Student: The site on this DUF4440 domain-containing protein from Acidobacteriota puts acidic and basic side chains close together, with little hydrophobic surface between them. How does an antibody Fv match such a mixed patch?
The target sequence is MATTPSYDNGREEIRLLVKKINDAWLDCPPQKIAAILGQYFDDEIVMKGAAFKNMGRGKSMCIKSYQDFVQQADIRECTISEPDIDIFDDTATATYSWDMVYTMNRKTYHEGGYDLFVFARKQGRWLAVWRAVLPGSRLEQLKAVPHY
The starting Fv is VH: DVQLQESGPSLVKPSQTLSLTCSVTGDTKRVVKLSWIRKFPGNRLEYMGYVHKNGKTKYNPSLKSRISITRDTSKNQYYLDLNSVTTEDTATYYCANGLLSYWGQGTLVTVSA VL: DIVLTQSPATLSVTPGNSVSLSCRASQSVNNSLHWYQQKSHESPRLLIKAASTLQSGIPSRFSGSGSGTDFTLSINSVETEDFGMYFCQQDVNGIGTFGGGTKLEIK

Predicted complex (target, then binder):
């Protein structure tokens, strides 16, 4: 697909934003996560979980979910794919996969899944306004559904 | 993929500090935590400790007063310092990721007068 | 301190036969027990993570079982490339400890 320089610049902005969000919880001390993520999340960000169940609304709640995970988990390995990004005027979507090995509550987990972010341009800058975290085990169950 | 490579002196005198560097290249994002492990003569492995990307460290209690593991994120380098070494610290030293699925080649460090 | 005891210390096997290696923990490590192979002049290689999960790229003749304190690594139909040292390792509290190893050698 042929793109314009403006569209390509917008996609690069979103790619960097996704990177900054994930670097915050992976690379920073837990006490610094709120200040960093607070720059990228809209005050009224919407959060969805498995099957798009409503998990809540608000920047503080979204940030707390990241903080709680990194305080409880000993992350041994984490792989995050390059995001697939689409721009629609002042709205952008980013989807990517993650795969993680971590120990929590004395048990080791190997889990994968997907993140979907929606960003909106507000007052000249992009903010995350919507997030879904979708477990990869549902994709495995879909593969077990009769196939052709 | 990720590559890890240990570097540092192969000979250290007793009572000195053993200092090693682990250089990480390739897919450096796979290294969420960097561990140091050593293998003594006689095939005994000892987990020495780790440093996490977020700065958290944890050390084997048997080494806690002598060991420091640090990192320089801008260089993708990780450092082991082991103070007050004795001949009992002679071993092959490895760095590895937190899953211990990627290991360096190891470097033999001999402690002798 | 969690101590891992591996047995036997040495296991002699004819290629084609199957073997089981034991690792016992002095206290529960739940499923946070991992298995490694180390051949002469090589770095250790992860085989099994979290007691029973086969690491990508490891042949399916390797399998792991157990939880808590009693763990087993099984190798079905040992091949000549399988000879070497085998170590278990736990990291339930973040600091890993290794067992003393089992040497798998040709009979």
């Amino acid at each position: 697909m042929a793109t314009t320089p403006s569209y390509d610049n917008g996609r690069e902005e979103i790619r960097l934003l996704v990177k900054k969000i994930n670097d915050a919880w992976l690379d920073c001390p837990p006490q610094k996560i709120a200040a960093i993520l607070g720059q990228y999340f809209d005050d009224e960000i919407v959060m969805k979980g498995a099957a798009f169940k409503n998990m809540g609304r608000g920047k503080s709640m979204c940030i707390k979910s990241y903080q709680d995970f990194v305080q409880q988990a000993d992350i041994r390995e984490c792989t995050i794919s390059e995001p697939d990004i689409d721009i629609f005027d002042d709205t952008a979507t980013a989807t990517y996969s993650w795969d993680m090995v971590y120990t929590m509550n004395r048990k080791t987990y190997h889990e994968g899944g997907y993140d979907l972010f929606v960003f909106a341009r507000k007052q000249g800058r992009w903010l995350a306004v919507w997030r879904a975290v979708l477990p990869g085990s549902r994709l495995e169950q879909l593969k077990a559904v009769p196939h052709y | 993929d990720v590559q890890l490579q240990e570097s540092g002196p192969s000979l250290v005198k007793p009572s000195q500090t053993l200092s090693l560097t682990c250089s990480v290249t390739g897919d450096t994002k796979r290294v969420v935590k960097l561990s140091w492990i050593r293998k003594f003569p006689g095939n005994r492995l000892e987990y020495m400790g780790y440093v996490h990307k977020n700065g958290k460290t944890k050390y084997n209690p048997s080494l806690k007063s002598r060991i420091s593991i640090t990192r320089d994120t801008s260089k993708n380098q990780y450092y082991l310092d082991l103070n007050s070494v004795t001949t009992e610290d002679t071993a092959t030293y490895y760095c590895a990721n937190g899953l211990l699925s990627y290991w360096g080649q190891g470097t033999l460090v001999t402690v002798s007068a | 301190d969690i101590v891992l005891t591996q047995s036997p210390a040495t296991l002699s096997v004819t290629p084609g036969n199957s073997v089981s290696l034991s690792c016992r923990a002095s206290q529960s490590v739940n499923n946070s027990l991992h298995w490694y192979q180390q051949k002469s002049h090589e770095s250790p290689r992860l085989l099994i993570k979290a007691a029973s999960t086969l690491q990508s790229g490891i042949p399916s003749r390797f399998s792991g079982s157990g939880s808590g304190t009693d763990f087993t690594l099984s190798i079905n139909s040992v091949e000549t490339e399988d000879f070497g040292m085998y170590f278990c390792q736990q990291d339930v509290n973040g600091i890993g400890t290794f067992g003393g190893g089992t040497k798998l050698e040709i009979k």

Tutor: Structures and binding effects here are all inferred by computation, not observed. Numbering is sequential along each chain. Binder residues carry HC or LC for heavy or light chain, and unlabelled residues are the target's. At the start, the heavy chain meets helical D27 and the strand from D74 to C78, while the light chain reaches R76 and the stretch from R106 to H110.

Student: Does HC G98→P/LC S28→R improve binding?

Tutor: No, predicted binding is far worse. HC G98 in CDR-H3 grazes R76, and LC S28 in CDR-L1 hydrogen-bonds to R106 through its backbone. The variant has no reliable pose. Proline restricts the backbone and arginine adds charge near a basic loop, so either could be responsible.

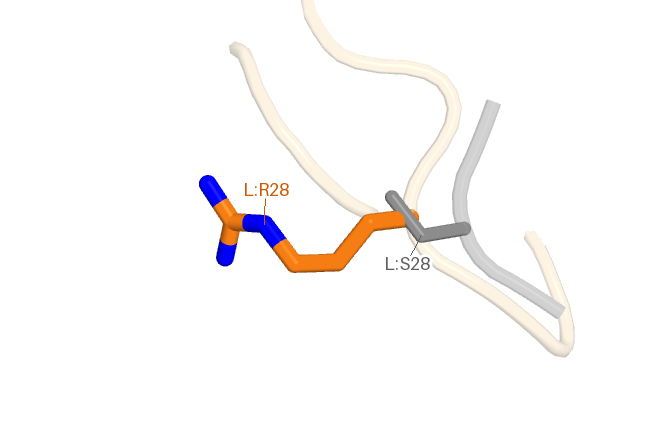
LC S28→R, with no target residue near enough to draw; close-ups show old side chains in gray, new ones in orange and target residues in blue. Here and below, any dashes link polar atoms that lie close in one sampled model; the text goes by what most predictions agree on, which may be fewer bonds.

Student: What happens to binding with HC G98→A/LC V92→R?

Tutor: It likely drops sharply, and no clear complex emerges. LC V92 in CDR-L3 rests against R106, where another arginine could be repelled. HC G98 may also need to stay glycine, but the pair cannot separate these explanations.

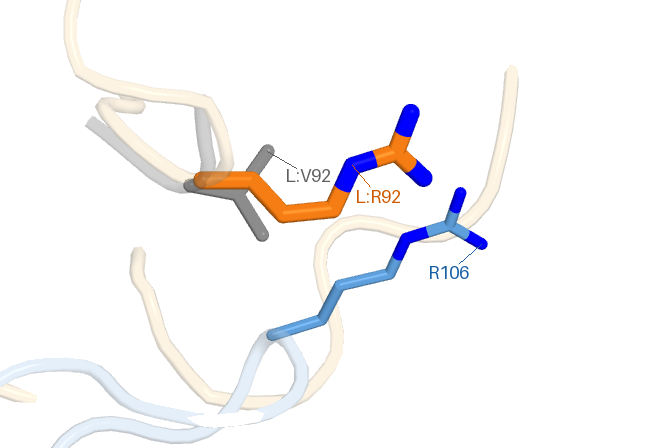
LC V92→R beside target R106.

Student: How does HC R30→L/LC N93→R bind compared with the working design?

Tutor: Far more weakly, by prediction, with no dependable placement. HC R30 in CDR-H1 skims E77 and T79, and LC N93 in CDR-L3 hydrogen-bonds to R106. Leucine may forfeit an attraction to E77, though such light contact hardly explains so large a loss.

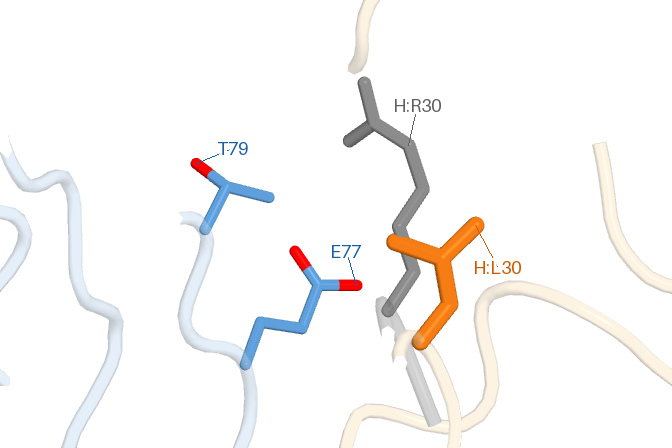
HC R30→L with target E77 and T79.

Student: Would LC A50→W/LC D91→Y leave binding any different?

Tutor: Yes, it is predicted to be much weaker, and the pose is unresolved. LC A50 in CDR-L2 sits against T108, and LC D91 in CDR-L3 forms a salt bridge with R76. The rings may crowd the interface, and tyrosine cannot supply that negative charge.

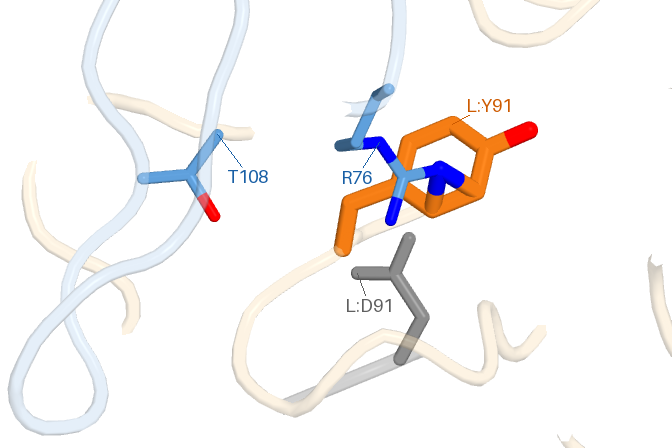
LC D91→Y with target R76 and T108.

Student: Would LC K49→R/LC N93→R strengthen the grip?

Tutor: No, the computed grip weakens greatly, leaving no trustworthy pose. Framework residue LC K49 lies against H110, where arginine's broader tip may fit poorly. With LC N93 also replaced beside R106, the cause stays uncertain.

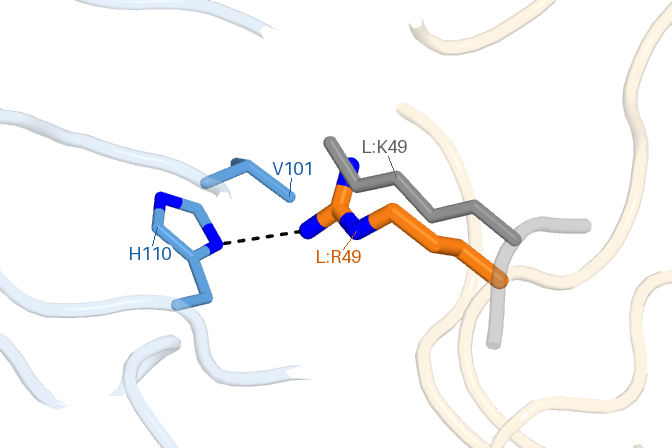
LC K49→R with target V101 and H110.

Student: Does LC S32→A improve binding?

Tutor: No, it is predicted to be roughly neutral, so we keep serine. This CDR-L1 residue hydrogen-bonds to T108, while alanine only brushes it. The hydroxyl appears dispensable.

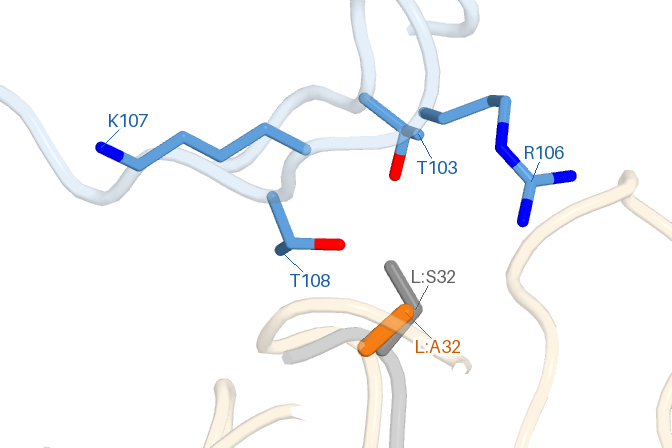
LC S32→A with target T103, R106, K107 and T108.

Student: What happens with HC K33→I/LC N31→T?

Tutor: Binding likely goes down. In CDR-H1, HC K33 pairs with D74 but lies near like-charged R76, whereas isoleucine settles against I75 and R76. In CDR-L1, LC N31 bonds to the T108 backbone, whereas threonine makes no lasting contact. Other heavy-chain residues pick up D74 and R76, but LC N30, LC A50 and LC D91 lose packing. The loosened light chain may outweigh those gains.

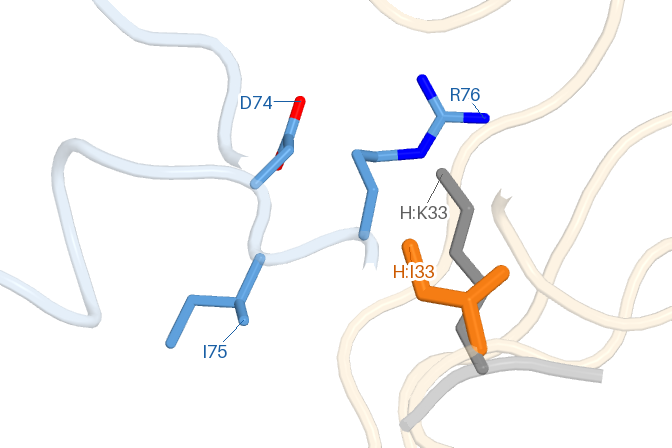
HC K33→I with target D74, I75 and R76.

Student: How does HC N54→A/LC S32→G compare with the working design?

Tutor: It is expected to bind far more weakly, and cannot be placed reliably. HC N54 in CDR-H2 touches C28. Since alanine is tolerated at LC 32, losing that hydroxyl is an unlikely cause. Reduced contact with C28 or glycine's flexibility seems more plausible.

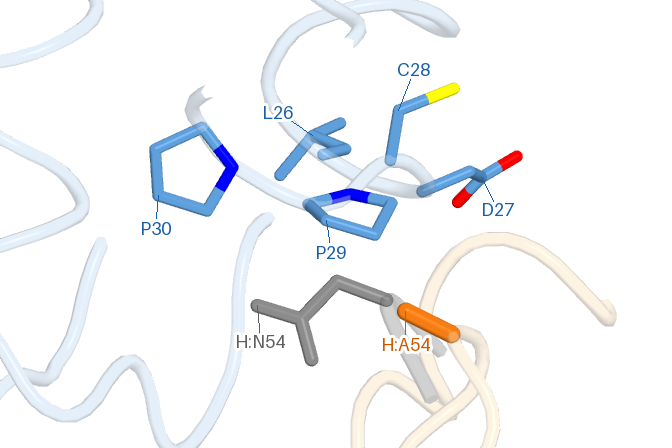
HC N54→A with target L26, D27, C28, P29 and P30.

Student: Would LC S32→R make a difference?

Tutor: Yes, modelled binding is far weaker, with no credible pose. This change stands alone, so arginine is the cause. It probably brings too much bulk and positive charge to a spot against T108, near R76, R106 and K107.

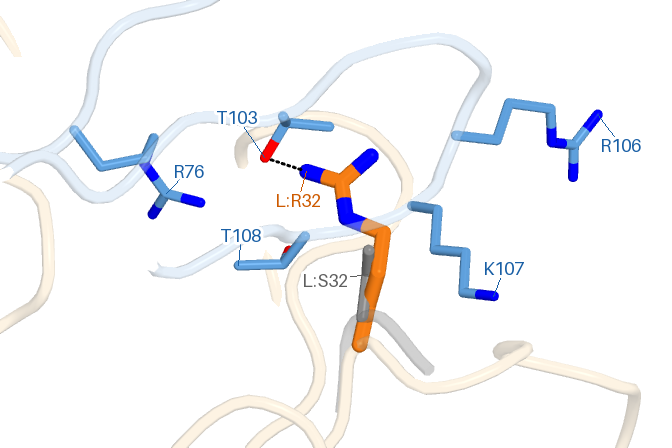
LC S32→R with target R76, T103, R106, K107 and T108.

Student: Would HC K33→Q/LC N30→D strengthen the grip?

Tutor: Yes, predicted binding strengthens, and this becomes the working design. Glutamine gives up the D74 salt bridge but lies against R76 without repelling it, while HC Y50 gains a hydrogen bond to D74. In CDR-L1, aspartate loses asparagine's bond to the R106 backbone and only grazes R106 and K107. LC N31 and LC S32 add contacts, though LC D91 loses packing against R76. Both changes make the binder less positive near basic residues, which may explain their joint benefit.

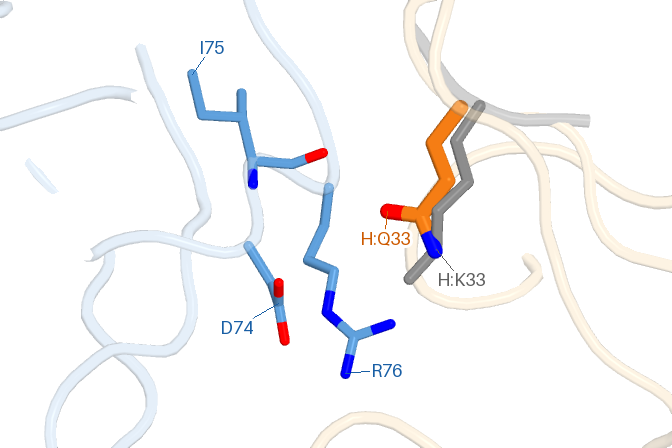
HC K33→Q with target D74, I75 and R76.

Student: Does HC K53→R/HC K56→R improve binding?

Tutor: Yes, according to the prediction, and both CDR-H2 changes carry forward. HC K53 pairs with D27, whereas arginine bridges D23 and D27 and also leans on L26. HC R56 keeps lysine's salt bridge to D74 and adds hydrogen bonds to the V70 and A73 backbone. Arginine's broad guanidinium can engage several oxygens at once, which probably suits this acidic side.

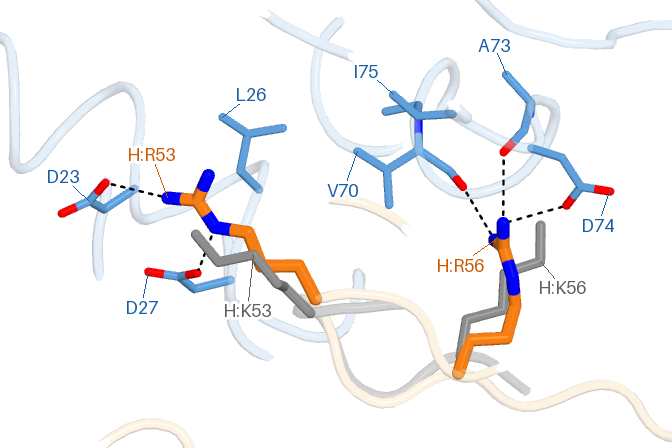
HC K53→R/HC K56→R with target D23, L26, D27, V70, A73, D74 and I75.

Student: What happens with HC H52→F/HC K58→Y?

Tutor: Binding likely falls. In CDR-H2, HC H52 rests on I75 and hydrogen-bonds to its backbone. Phenylalanine cannot make that bond and lies against D74 instead. Tyrosine merely brushes D74, where HC K58 has no stable contact. Bonds from HC L99 to E77 and LC N93 to R106 also vanish, so lost polar anchoring may be the cost.

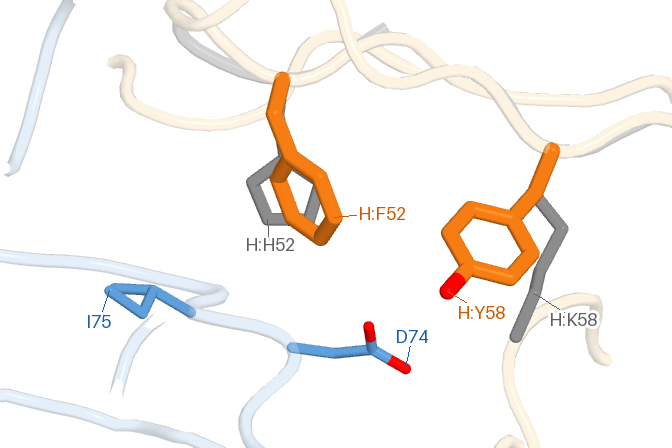
HC H52→F/HC K58→Y with target D74 and I75.

Student: How does LC D91→E compare with the working design?

Tutor: It is predicted to bind about as well, so aspartate stays. Glutamate keeps the R76 salt bridge but drops a backbone-mediated bond to that residue. LC S32 and LC H34 gain contacts while LC N93 loses its own. Charge seems to matter more here than length.

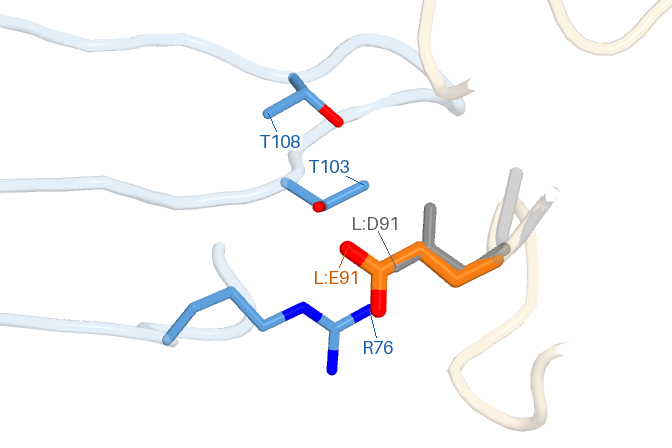
LC D91→E with target R76, T103 and T108.

Student: Would LC D30→E/LC D91→E alter binding?

Tutor: No, the prediction is essentially unchanged, and neither is kept. LC E30 reaches R106 as well as K107, which aspartate already touches, and LC E91 again pairs with R76. Both charges are preserved, and the extra reach brings no evident gain.

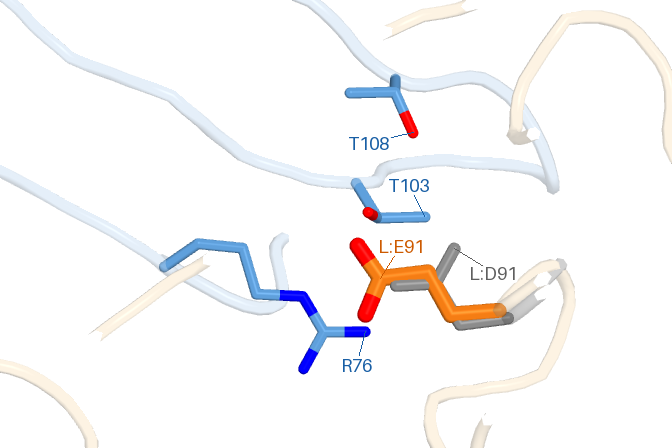
LC D91→E with target R76, T103 and T108.

Student: Would HC N97→Y strengthen the grip?

Tutor: Yes, computed binding improves, and tyrosine joins the working design. The contacts do not explain why. Asparagine in CDR-H3 skims E77, tyrosine has no persistent target contact, and HC Q33 loses a hydrogen bond to R76. The ring might support the loop's shape, but that is conjecture.

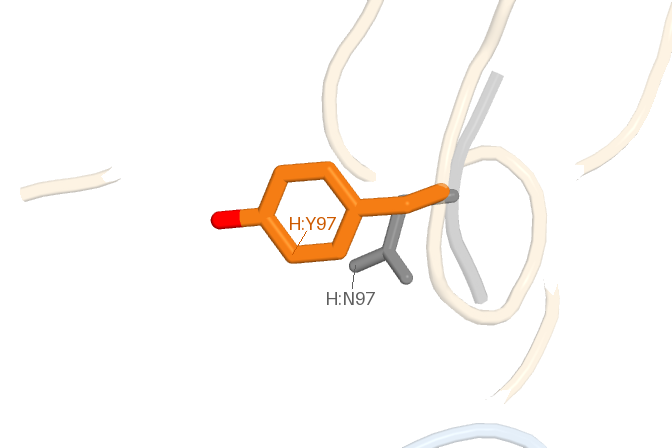
HC N97→Y, with no target residue near enough to draw.

Student: Does HC G98→Y/HC L99→I improve binding?

Tutor: No, it is predicted to be far worse. Tyrosine presses against R76, E77 and V101, and isoleucine keeps leucine's packing but loses its backbone bond to E77. HC K29 and HC Q33 gain polar contacts, yet HC H52, HC S101 and LC N31 lose their holds on I75, E77 and T108. Every replacement of HC G98 accompanies a large drop, suggesting a need for glycine, although none is isolated.

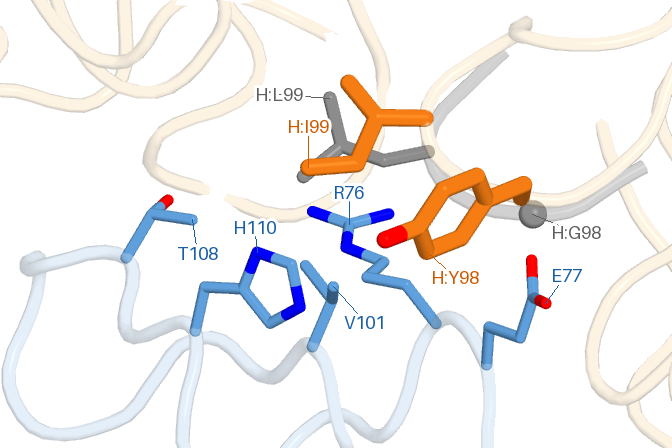
HC G98→Y/HC L99→I with target R76, E77, V101, T108 and H110.

Student: What happens with LC N93→R alone?

Tutor: Binding likely stays put, so asparagine remains. Arginine swaps the R106 hydrogen bond for a like-charge approach, while LC D30 gains a salt bridge to R106 that may compensate. The earlier designs containing this change lack that aspartate, so we cannot simply blame their other changes.

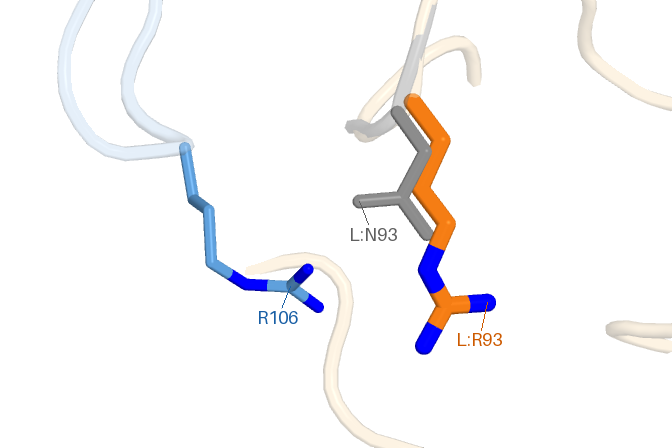
LC N93→R beside target R106.

Student: Which design comes out best overall?

Tutor: The one combining HC K33→Q/HC K53→R/HC K56→R/HC N97→Y/LC N30→D. It is predicted to bind far better than the start, with a confidently modelled interface.
Its sequence is VH: DVQLQESGPSLVKPSQTLSLTCSVTGDTKRVVQLSWIRKFPGNRLEYMGYVHRNGRTKYNPSLKSRISITRDTSKNQYYLDLNSVTTEDTATYYCAYGLLSYWGQGTLVTVSA VL: DIVLTQSPATLSVTPGNSVSLSCRASQSVDNSLHWYQQKSHESPRLLIKAASTLQSGIPSRFSGSGSGTDFTLSINSVETEDFGMYFCQQDVNGIGTFGGGTKLEIK

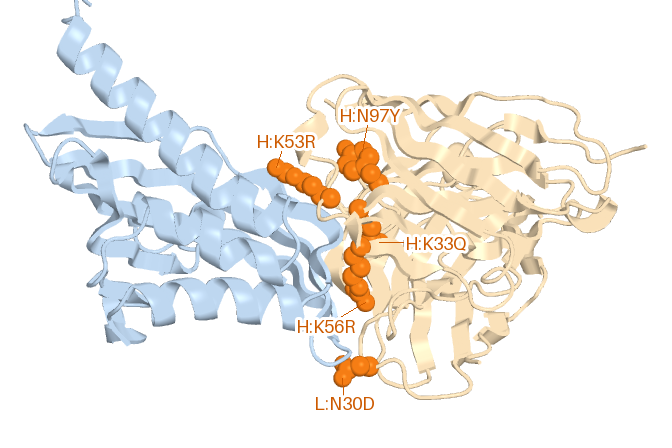
The final complex, with the target in pale blue, the binder in pale orange and changed side chains as orange spheres.

Student: So what does this target want from a binder?

Tutor: The predictions favor charge matched region by region. On the acidic side, they favor arginine at HC 53, facing D23 and D27, introduced together with arginine at HC 56, whose contacts do not persist in the final model. Near R76, R106 and K107, they favor neutral glutamine at HC 33 together with an acid at LC 30, and either acid at LC 91.

The central strand is held by nonpolar HC V32 and HC L99 and by hydrogen bonds from HC Y50, HC H52 and HC S101. LC N31 holds the T108 backbone, LC K49 meets H110, and LC V92 lies against R106. Tyrosine is favored at HC 97 without an evident contact, and serine or alanine suits LC 32.

The clearest thing to avoid is arginine at LC 32. On evidence from paired changes only, the predictions also discourage replacing HC G98, putting large rings at LC 50 and LC 91, and giving up the bonds that HC H52 and LC N31 make to the target's backbone.